Client: How does a small protein grip a surface that is greasy on one side and positively charged on the other? The target is a glyoxalase-like domain-containing protein from Bacteroidales bacterium, and the sequence may be only one domain of it.
Target sequence: MSIFRWLYELIFLYVIDKKIPIIWVESPRLTSSYYKEYLGFRILTWKNNQKGMDILLKKQNNLIWIKQLDKSLVTKQIQKITIFLSNIESEYSNLSQRVRLVKPIDKLNNKNTFFTVRDCNGIDIVCVRPRI
Starting binder, a 70-residue minibinder: DETFREFMEAFEEKFEILLFFLSDDDDPENNEEARRILVELMRMLAEFFQENGPEAAREFVEFFRERLRQ

The two are predicted to dock like this:
Amino acid sequence: MSIFRWLYELIFLYVIDKKIPIIWVESPRLTSSYYKEYLGFRILTWKNNQKGMDILLKKQNNLIWIKQLDKSLVTKQIQKITIFLSNIESEYSNLSQRVRLVKPIDKLNNKNTFFTVRDCNGIDIVCVRPRI
Amino acid sequence: DETFREFMEAFEEKFEILLFFLSDDDDPENNEEARRILVELMRMLAEFFQENGPEAAREFVEFFRERLRQ
Repeated sequence: MSIFRWLYELIFLYVIDKKIPIIWVESPRLTSSYYKEYLGFRILTWKNNQKGMDILLKKQNNLIWIKQLDKSLVTKQIQKITIFLSNIESEYSNLSQRVRLVKPIDKLNNKNTFFTVRDCNGIDIVCVRPRI
Repeated sequence: DETFREFMEAFEEKFEILLFFLSDDDDPENNEEARRILVELMRMLAEFFQENGPEAAREFVEFFRERLRQ
């Protein structure tokens, strides 16, 4: 079995198993700058296509795929994504000082620790403690 | 064990970038970049298996089989 066939099979299997959440935005450049500066993401890479610019972001084990919103689509849809953050209390303390907080951590609910922030495009980001 | 984990982290990140370039277009520049990344992934695998032998190959395959079961 050639190493090329092995790699192809692994690429195919991994693609089936992993889904990258997509957000649709008017300005991928401004959005990625906001996520990098205020939300602690890094830009892995970007590409151009016929519809505009796509940008791939990563923070811890979270990927976000930013896609250019097609202006011909008239209805603005509310977008919401979930990310999983280690040491969620530290992230909450840091992020709540710098970004719009939509829903704070519920200190009375010690089983489901999460909070929600809102980005520069009005997209809600639910930040959740990863399962161990 | 730590060597395998470090390899998998680097490989997965480059693999994630490959998926990004393969995703949806018939753009020659994006296809060229995808091909470049694929070649690099093949070199990474070949180098790792040569340095670590067939046991590393079995660990690599088993890692992905376990991910499919989840």

Consultant: That contrast is the problem. The target's helices offer I3, F4, W6, L7, L10, I11 and Y14, which want to be buried against nonpolar side chains. Its strands offer R42, K47 and K58, which want acids, beside L44 and W65, which do not. The binder answers with three helices, and helix 1 spans both regions. Every structure and every binding outcome here is computed, with a model's judgement of the interface standing in for an experiment. A design becomes the template for the next only if it is predicted to bind better.

Client: Where does the A57F variant stand relative to the template in binding the target? Position 57 is in helix 3.

Consultant: Level with it, by prediction, so the template stays. A57 rests against the target's W6, and F57 does the same. The larger aromatic ring reaches no additional target residue, which may be why its size earns nothing.

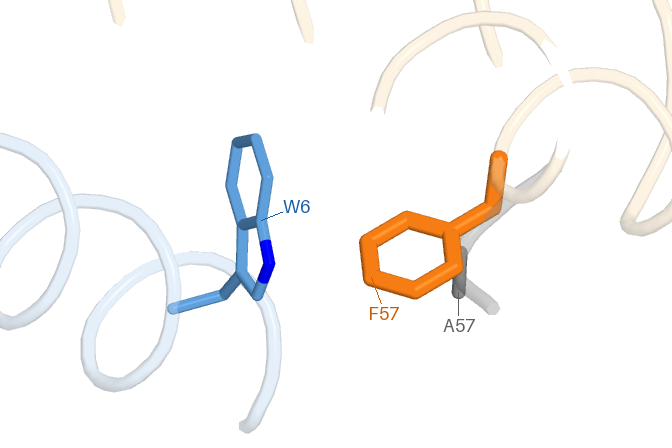
A57F in close-up, with the old side chain gray, the new one orange and the target's W6 blue. The close-ups each come from a single predicted structure, whose polar contacts are dashed; the discussion ignores those that don't recur across predictions.

Client: Suppose L45I is introduced in helix 2. What happens to binding?

Consultant: Probably little change, so the template stays. L45 touches the target's I3 and L7, while I45 keeps only I3. Both side chains are nonpolar and similar in size, and the binder's L38 and M42 also cover L7 in the template, so the lost contact is perhaps cheap.

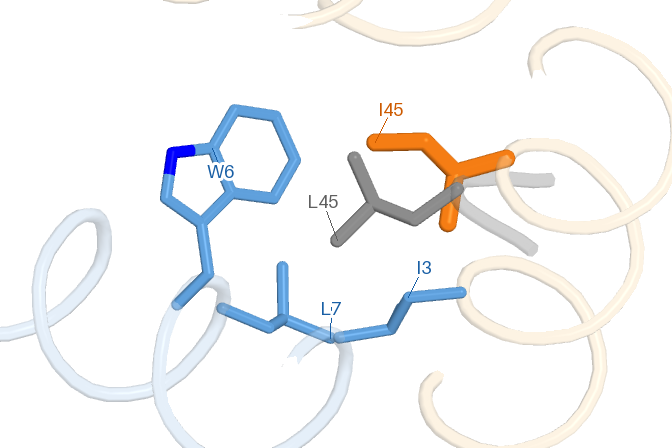
L45I in close-up, with the target's I3, W6 and L7.

Client: Does the F20L variant, changed in helix 1, bind the target less well than the template?

Consultant: Yes, it is predicted to bind less well, and the template stays. F20 sits among the target's T45, W46, K47, D54, I55, L56 and W65, and its backbone hydrogen-bonds to K47. L20 keeps that hydrogen bond but loses D54 and I55, and nearby L18 loses the target's I11. Leucine is smaller and has no ring, so it probably fills this broad pocket less completely.

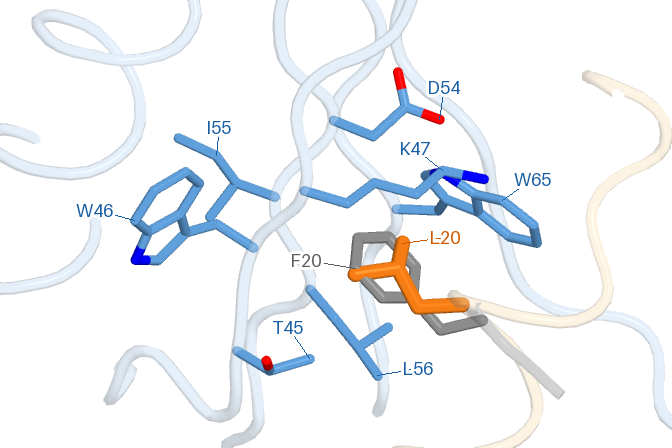
F20L in close-up, with the target's T45, W46, K47, D54, I55, L56 and W65.

Client: Should I prioritize E13D, also in helix 1, when choosing which binders to make?

Consultant: Yes, prioritize it; predicted binding rises, and D13 is carried forward in the new template. E13 pairs with the target's R42 and lies against L44. D13 keeps both contacts and adds a salt bridge with K58, which E12 now joins as well. Some contacts disappear: E16 with K18, M42 with L7 and F60 with L10. The likely gain is more negative charge engaged with the basic strands.

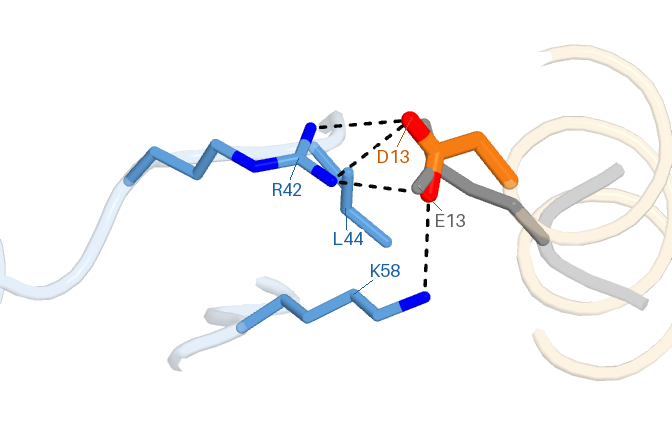
E13D in close-up, with the target's R42, L44 and K58.

Client: Where does the R65I variant stand against this new template? That residue is in helix 3.

Consultant: Level with it, as modelled, so the template stays. R65 forms a salt bridge with the target's E9. I65 cannot, but it settles against L10 instead. One plausible reading is an even trade of a charge pair for a nonpolar contact.

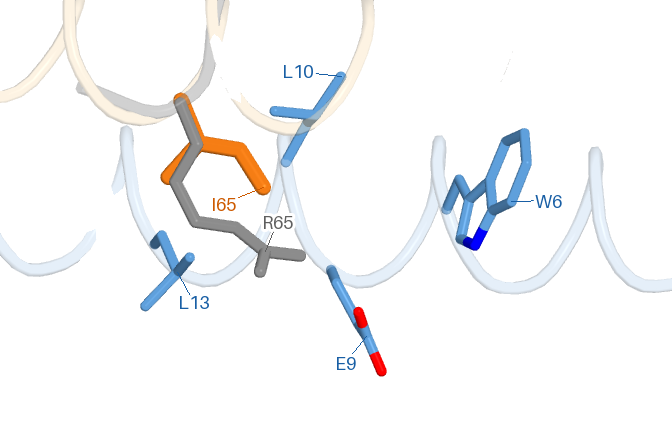
R65I in close-up, with the target's W6, E9, L10 and L13.

Client: Suppose I17L and L19Q in helix 1 are combined with D27Y in the following loop. What happens to binding?

Consultant: It probably weakens by a wide margin, so the template stays. L17 keeps I17's contacts with the target's L44 and T45, and Y27 gains N48 and N49, where D27 has almost nothing. Q19 keeps Y14 but exchanges I11 for I20. The whole binder also shifts, and D13 loses R42 and L44 while E12 loses K58. A polar glutamine in a greasy patch is a reasonable suspect, but the three mutations are not separated.

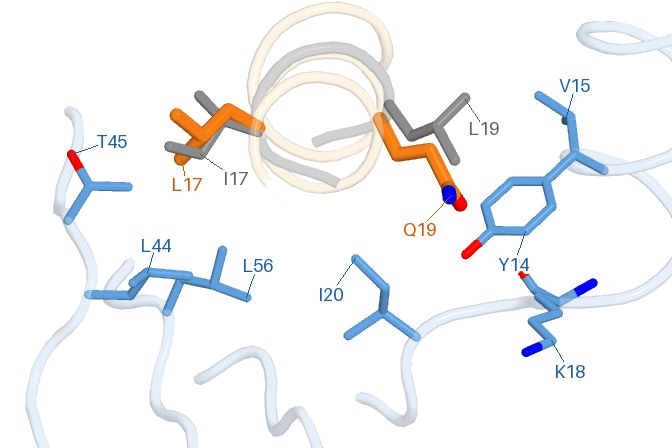
I17L and L19Q in close-up, with the target's Y14, V15, K18, I20, L44, T45 and L56.

Client: Does a variant with F11L, F15V and E16K, all in helix 1, bind less well than the template?

Consultant: Yes, less well, according to the prediction, and the template stays. L11 leaves the target's W6 for I11. F15 covers L10, I11 and Y14, but V15 meets only the target's own V15. E16 pairs with K58 and touches L63; K16 keeps L63 and loses the charge pair. The binder shifts again, and the salt bridges of E12 and D13 vanish. A lysine placed near the target's lysines likely hurts, though its share of the loss is unknown.

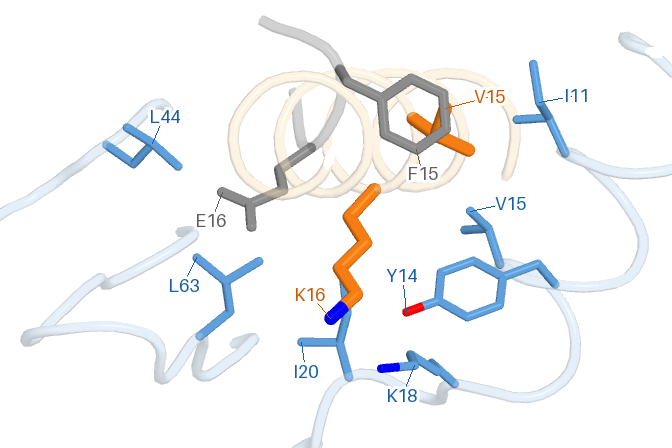
F15V and E16K in close-up, with the target's I11, Y14, V15, K18, I20, L44 and L63.

Client: Should I prioritize the combination of E16W in helix 1, D27Y in the loop and V61Y in helix 3?

Consultant: No particular reason to; predicted binding is about unchanged, and the template stays. W16 gives up the salt bridge with the target's K58 but lies against Y14, I20 and L63. Y27 reaches N48, N49 and Q50. Y61 keeps V61's contact with W6, adds L10 and hydrogen-bonds to E9. The new contacts may simply offset the lost charge pair.

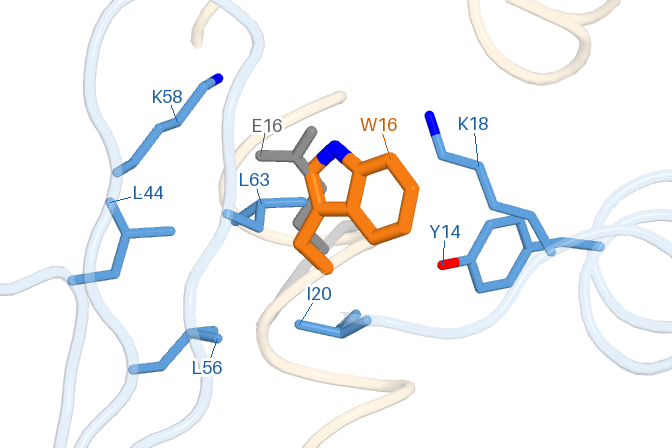
E16W in close-up, with the target's Y14, K18, I20, L44, L56, K58 and L63.

Client: Where does the F49L variant, changed in helix 2, stand relative to the template?

Consultant: About level, by prediction, and the template stays. F49 rests on the target's I3, whereas L49 rests on W6, and the binder's M42 picks up L7. One nonpolar contact replaces another, which fits a result with no clear change.

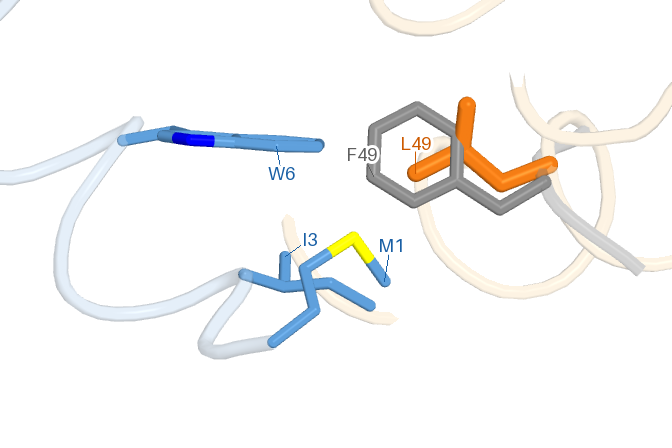
F49L in close-up, with the target's M1, I3 and W6.

Client: Suppose D25P in the loop, M42D in helix 2 and V61I in helix 3 are introduced together. What happens to binding?

Consultant: Probably little, so the template stays. P25 loses D25's salt bridge with the target's K47 and has no lasting contact of its own. D42 stays beside F4, as M42 does, and I61 stays on W6, as V61 does. An acid beside a phenylalanine looks unfavorable, yet no drop is predicted, and the contacts do not explain why.

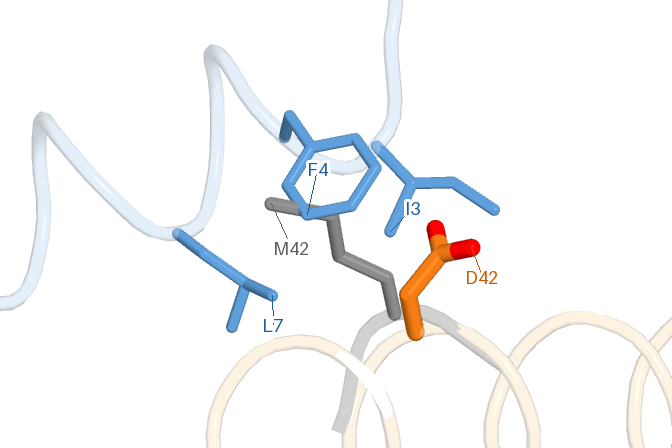
M42D in close-up, with the target's I3, F4 and L7.

Client: Does a variant with L18R and L19F in helix 1 and A46E in helix 2 bind less well than the template?

Consultant: Yes, much less well, as predicted, and the template stays. In the template, L18 covers the target's I11, L19 covers I11 and Y14, and A46 has only a marginal contact with I3. For the variant, the model settles on no reliable placement, so there are no new contacts to interpret. Putting charge into a nonpolar patch, as L18R does, is a likely contributor, but the mutations are not tested apart.

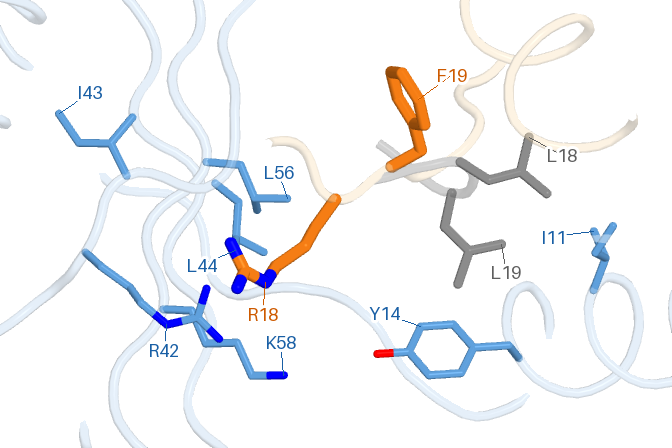
L18R and L19F laid onto the earlier design's pose, with the target's I11, Y14, R42, I43, L44, L56 and K58.

Client: Should I prioritize F20V and L22W in helix 1 together with L68I in helix 3?

Consultant: No, deprioritize it; predicted binding falls sharply, and the template stays. F20 has the broad strand contacts already described, L22 only grazes the target's I11, and L68 lies against Y14. Again the variant has no dependable modelled placement, so its contacts cannot be read. Valine is much smaller than phenylalanine, and F20L alone is also predicted to be worse, so F20V is a fair suspect rather than a proven cause.

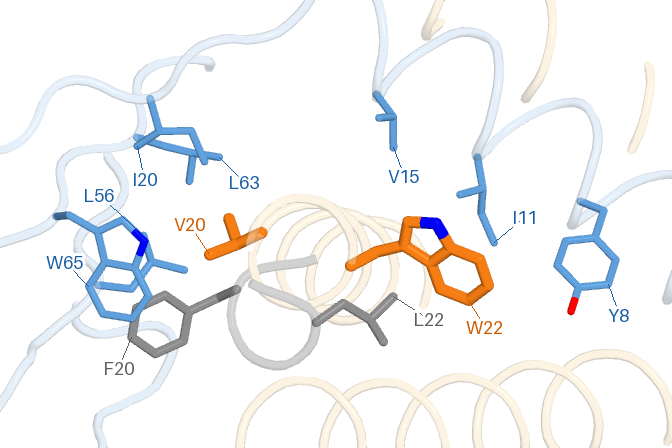
F20V and L22W in close-up, with the target's Y8, I11, V15, I20, L56, L63 and W65.

Client: Where does the variant with D13V in helix 1 and V61M and R65F in helix 3 stand relative to the template?

Consultant: About level in the prediction, so the template stays. V13 loses both salt bridges, with the target's R42 and K58, and keeps L44. M61 stays on W6 and adds a hydrogen bond to it from its own backbone. F65 gives up E9 for L10 and L13. The gains in helix 3 may hide a cost at position 13, but this design cannot show it.

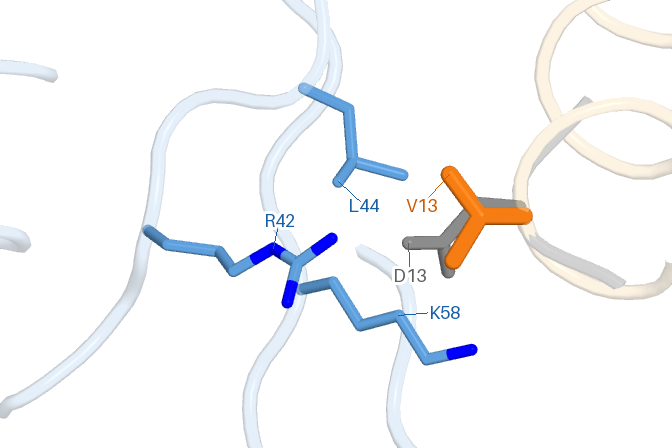
D13V in close-up, with the target's R42, L44 and K58.

Client: Suppose L22Y is introduced near the end of helix 1. What happens to binding?

Consultant: Probably little change at all, and the template stays. L22 has only a glancing contact with the target's I11, and Y22 has the same. A side chain so lightly engaged likely has little influence in either form.

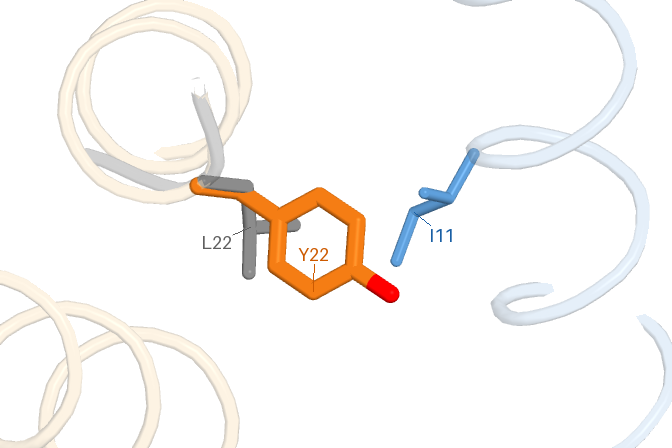
L22Y in close-up, with the target's I11.

Client: Does the D13W variant bind the target less well than the template?

Consultant: Yes, far less well, by prediction, and the template stays. W13 loses the salt bridges with the target's R42 and K58 and keeps L44, while neighboring I17 loses L44. Lost charge alone may not be the whole story, since D13V loses the same bridges in a design that holds level. Tryptophan's bulk is a plausible extra burden.

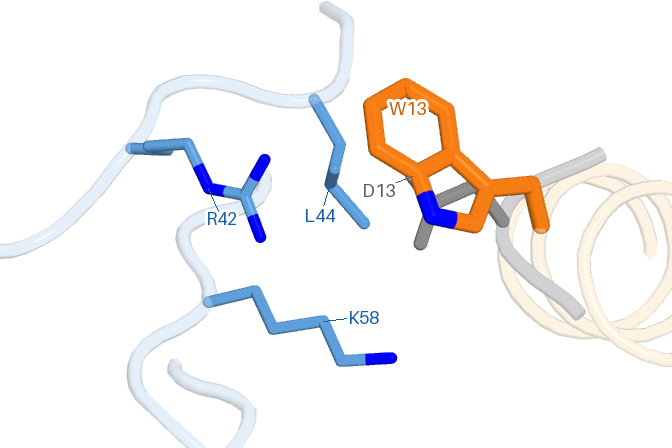
D13W in close-up, with the target's R42, L44 and K58.

Client: Should I prioritize the combination of F49I in helix 2 with V61I and R65K in helix 3?

Consultant: Yes, prioritize it; predicted binding rises, and all three mutations enter the new template. I49 touches the target's I3 and W6, where F49 has only I3. I61 stays on W6. K65 keeps the salt bridge with E9 and adds L13. Elsewhere, F11 gains L10, L41 gains L7 and M42 gains I3. Fuller nonpolar contact with the charge pair retained is a sensible reading, but the credit belongs to the set.

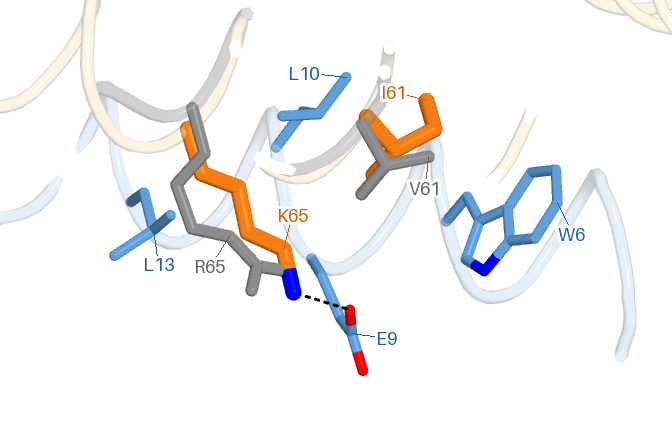
V61I and R65K in close-up, with the target's W6, E9, L10 and L13.

Client: Where does the variant with F15L in helix 1, N30S in helix 2 and A57F in helix 3 stand relative to this template?

Consultant: Level with it, as computed, so the template stays. L15 keeps F15's contacts with the target's L10, I11 and Y14. N30 touches K47 and its side chain hydrogen-bonds to the backbone of N48; S30 hydrogen-bonds to K47 instead. F57 moves from W6 to I3. Around them, E16 gains a salt bridge with K18, while F11 loses L10 and L19 loses Y14. Gains and losses seem to balance.

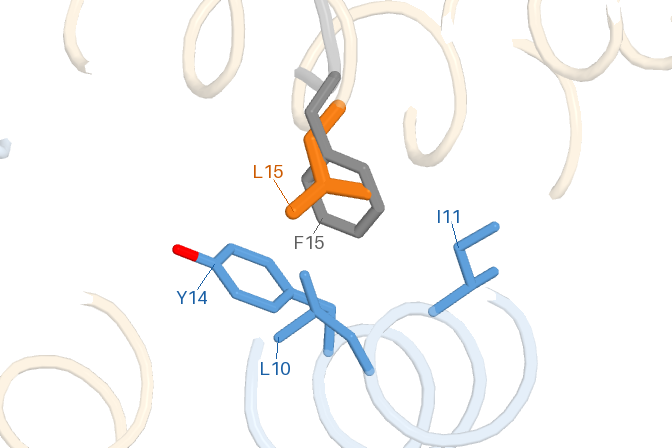
F15L in close-up, with the target's L10, I11 and Y14.

Client: Suppose L38F and I49R in helix 2 are combined with A57F in helix 3. What happens to binding?

Consultant: Probably little change, so the template stays. F38 keeps the target's L7 and adds F4 and I11. R49 loses I3 and W6 and finds no stable partner, while F57 stays on W6. F15 gains L7, but F11, M42 and L45 lose it. The larger ring at 38 may compensate for the contacts lost around it.

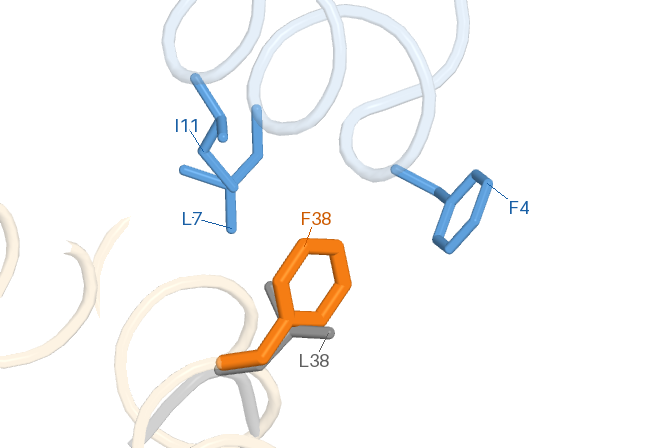
L38F in close-up, with the target's F4, L7 and I11.

Client: Which design is best overall, then?

Consultant: The template that carries E13D, F49I, V61I and R65K. It is predicted to bind better than the starting design, and its modelled interface is confident. Whether it binds in reality is unknown.
Final binder: DETFREFMEAFEDKFEILLFFLSDDDDPENNEEARRILVELMRMLAEFIQENGPEAAREFIEFFKERLRQ

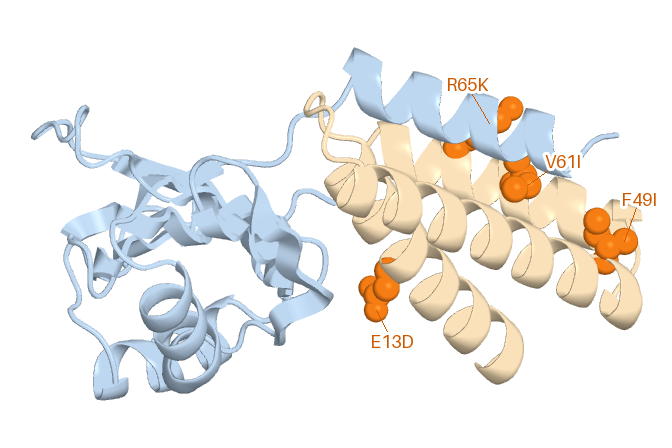
The whole final complex, with the target pale blue, the binder pale orange, and the side chains that differ from the start shown as orange spheres.

Client: What does this target want from a binder?

Consultant: The predictions favor a helix 1 that is greasy on one face and acidic where it meets the basic strands. Position 20 carries the broadest contact and wants phenylalanine: leucine alone is predicted to be worse, and valine appears in a set that falls sharply.

Position 13 favors a short acid facing the target's R42 and K58. Aspartate beats glutamate in a direct comparison, and tryptophan is strongly disfavored. Valine holds level only alongside two other mutations, so the need for charge there is less certain than the need to avoid tryptophan's bulk. At position 16, glutamate suits K58. Tryptophan is tolerated in one combination, while lysine belongs to a set that loses.

Against the target's I11 and Y14, positions 18 and 19 appear to want nonpolar side chains. Arginine at 18 and glutamine at 19 each occur in sets with large predicted losses, though neither is tested alone. Position 15 also covers this patch; leucine there keeps the contacts in a level design, while valine loses them in a poorer one.

Helices 2 and 3 are more forgiving. Positions 45, 49, 57 and 61 accept several nonpolar side chains, and extra size at 57 brings no predicted gain. Isoleucine at 49 and 61 and lysine at 65, paired with E9, improve the prediction as a set, but isoleucine at 65 alone is level, so that charge pair looks helpful rather than essential.

So the predictions favor keeping F20 and D13, keeping acids near the target's lysines, and keeping charge out of the patch around I11. Some contacts, such as the hydrogen bond from S23 to K47, are never varied here, so their importance remains open.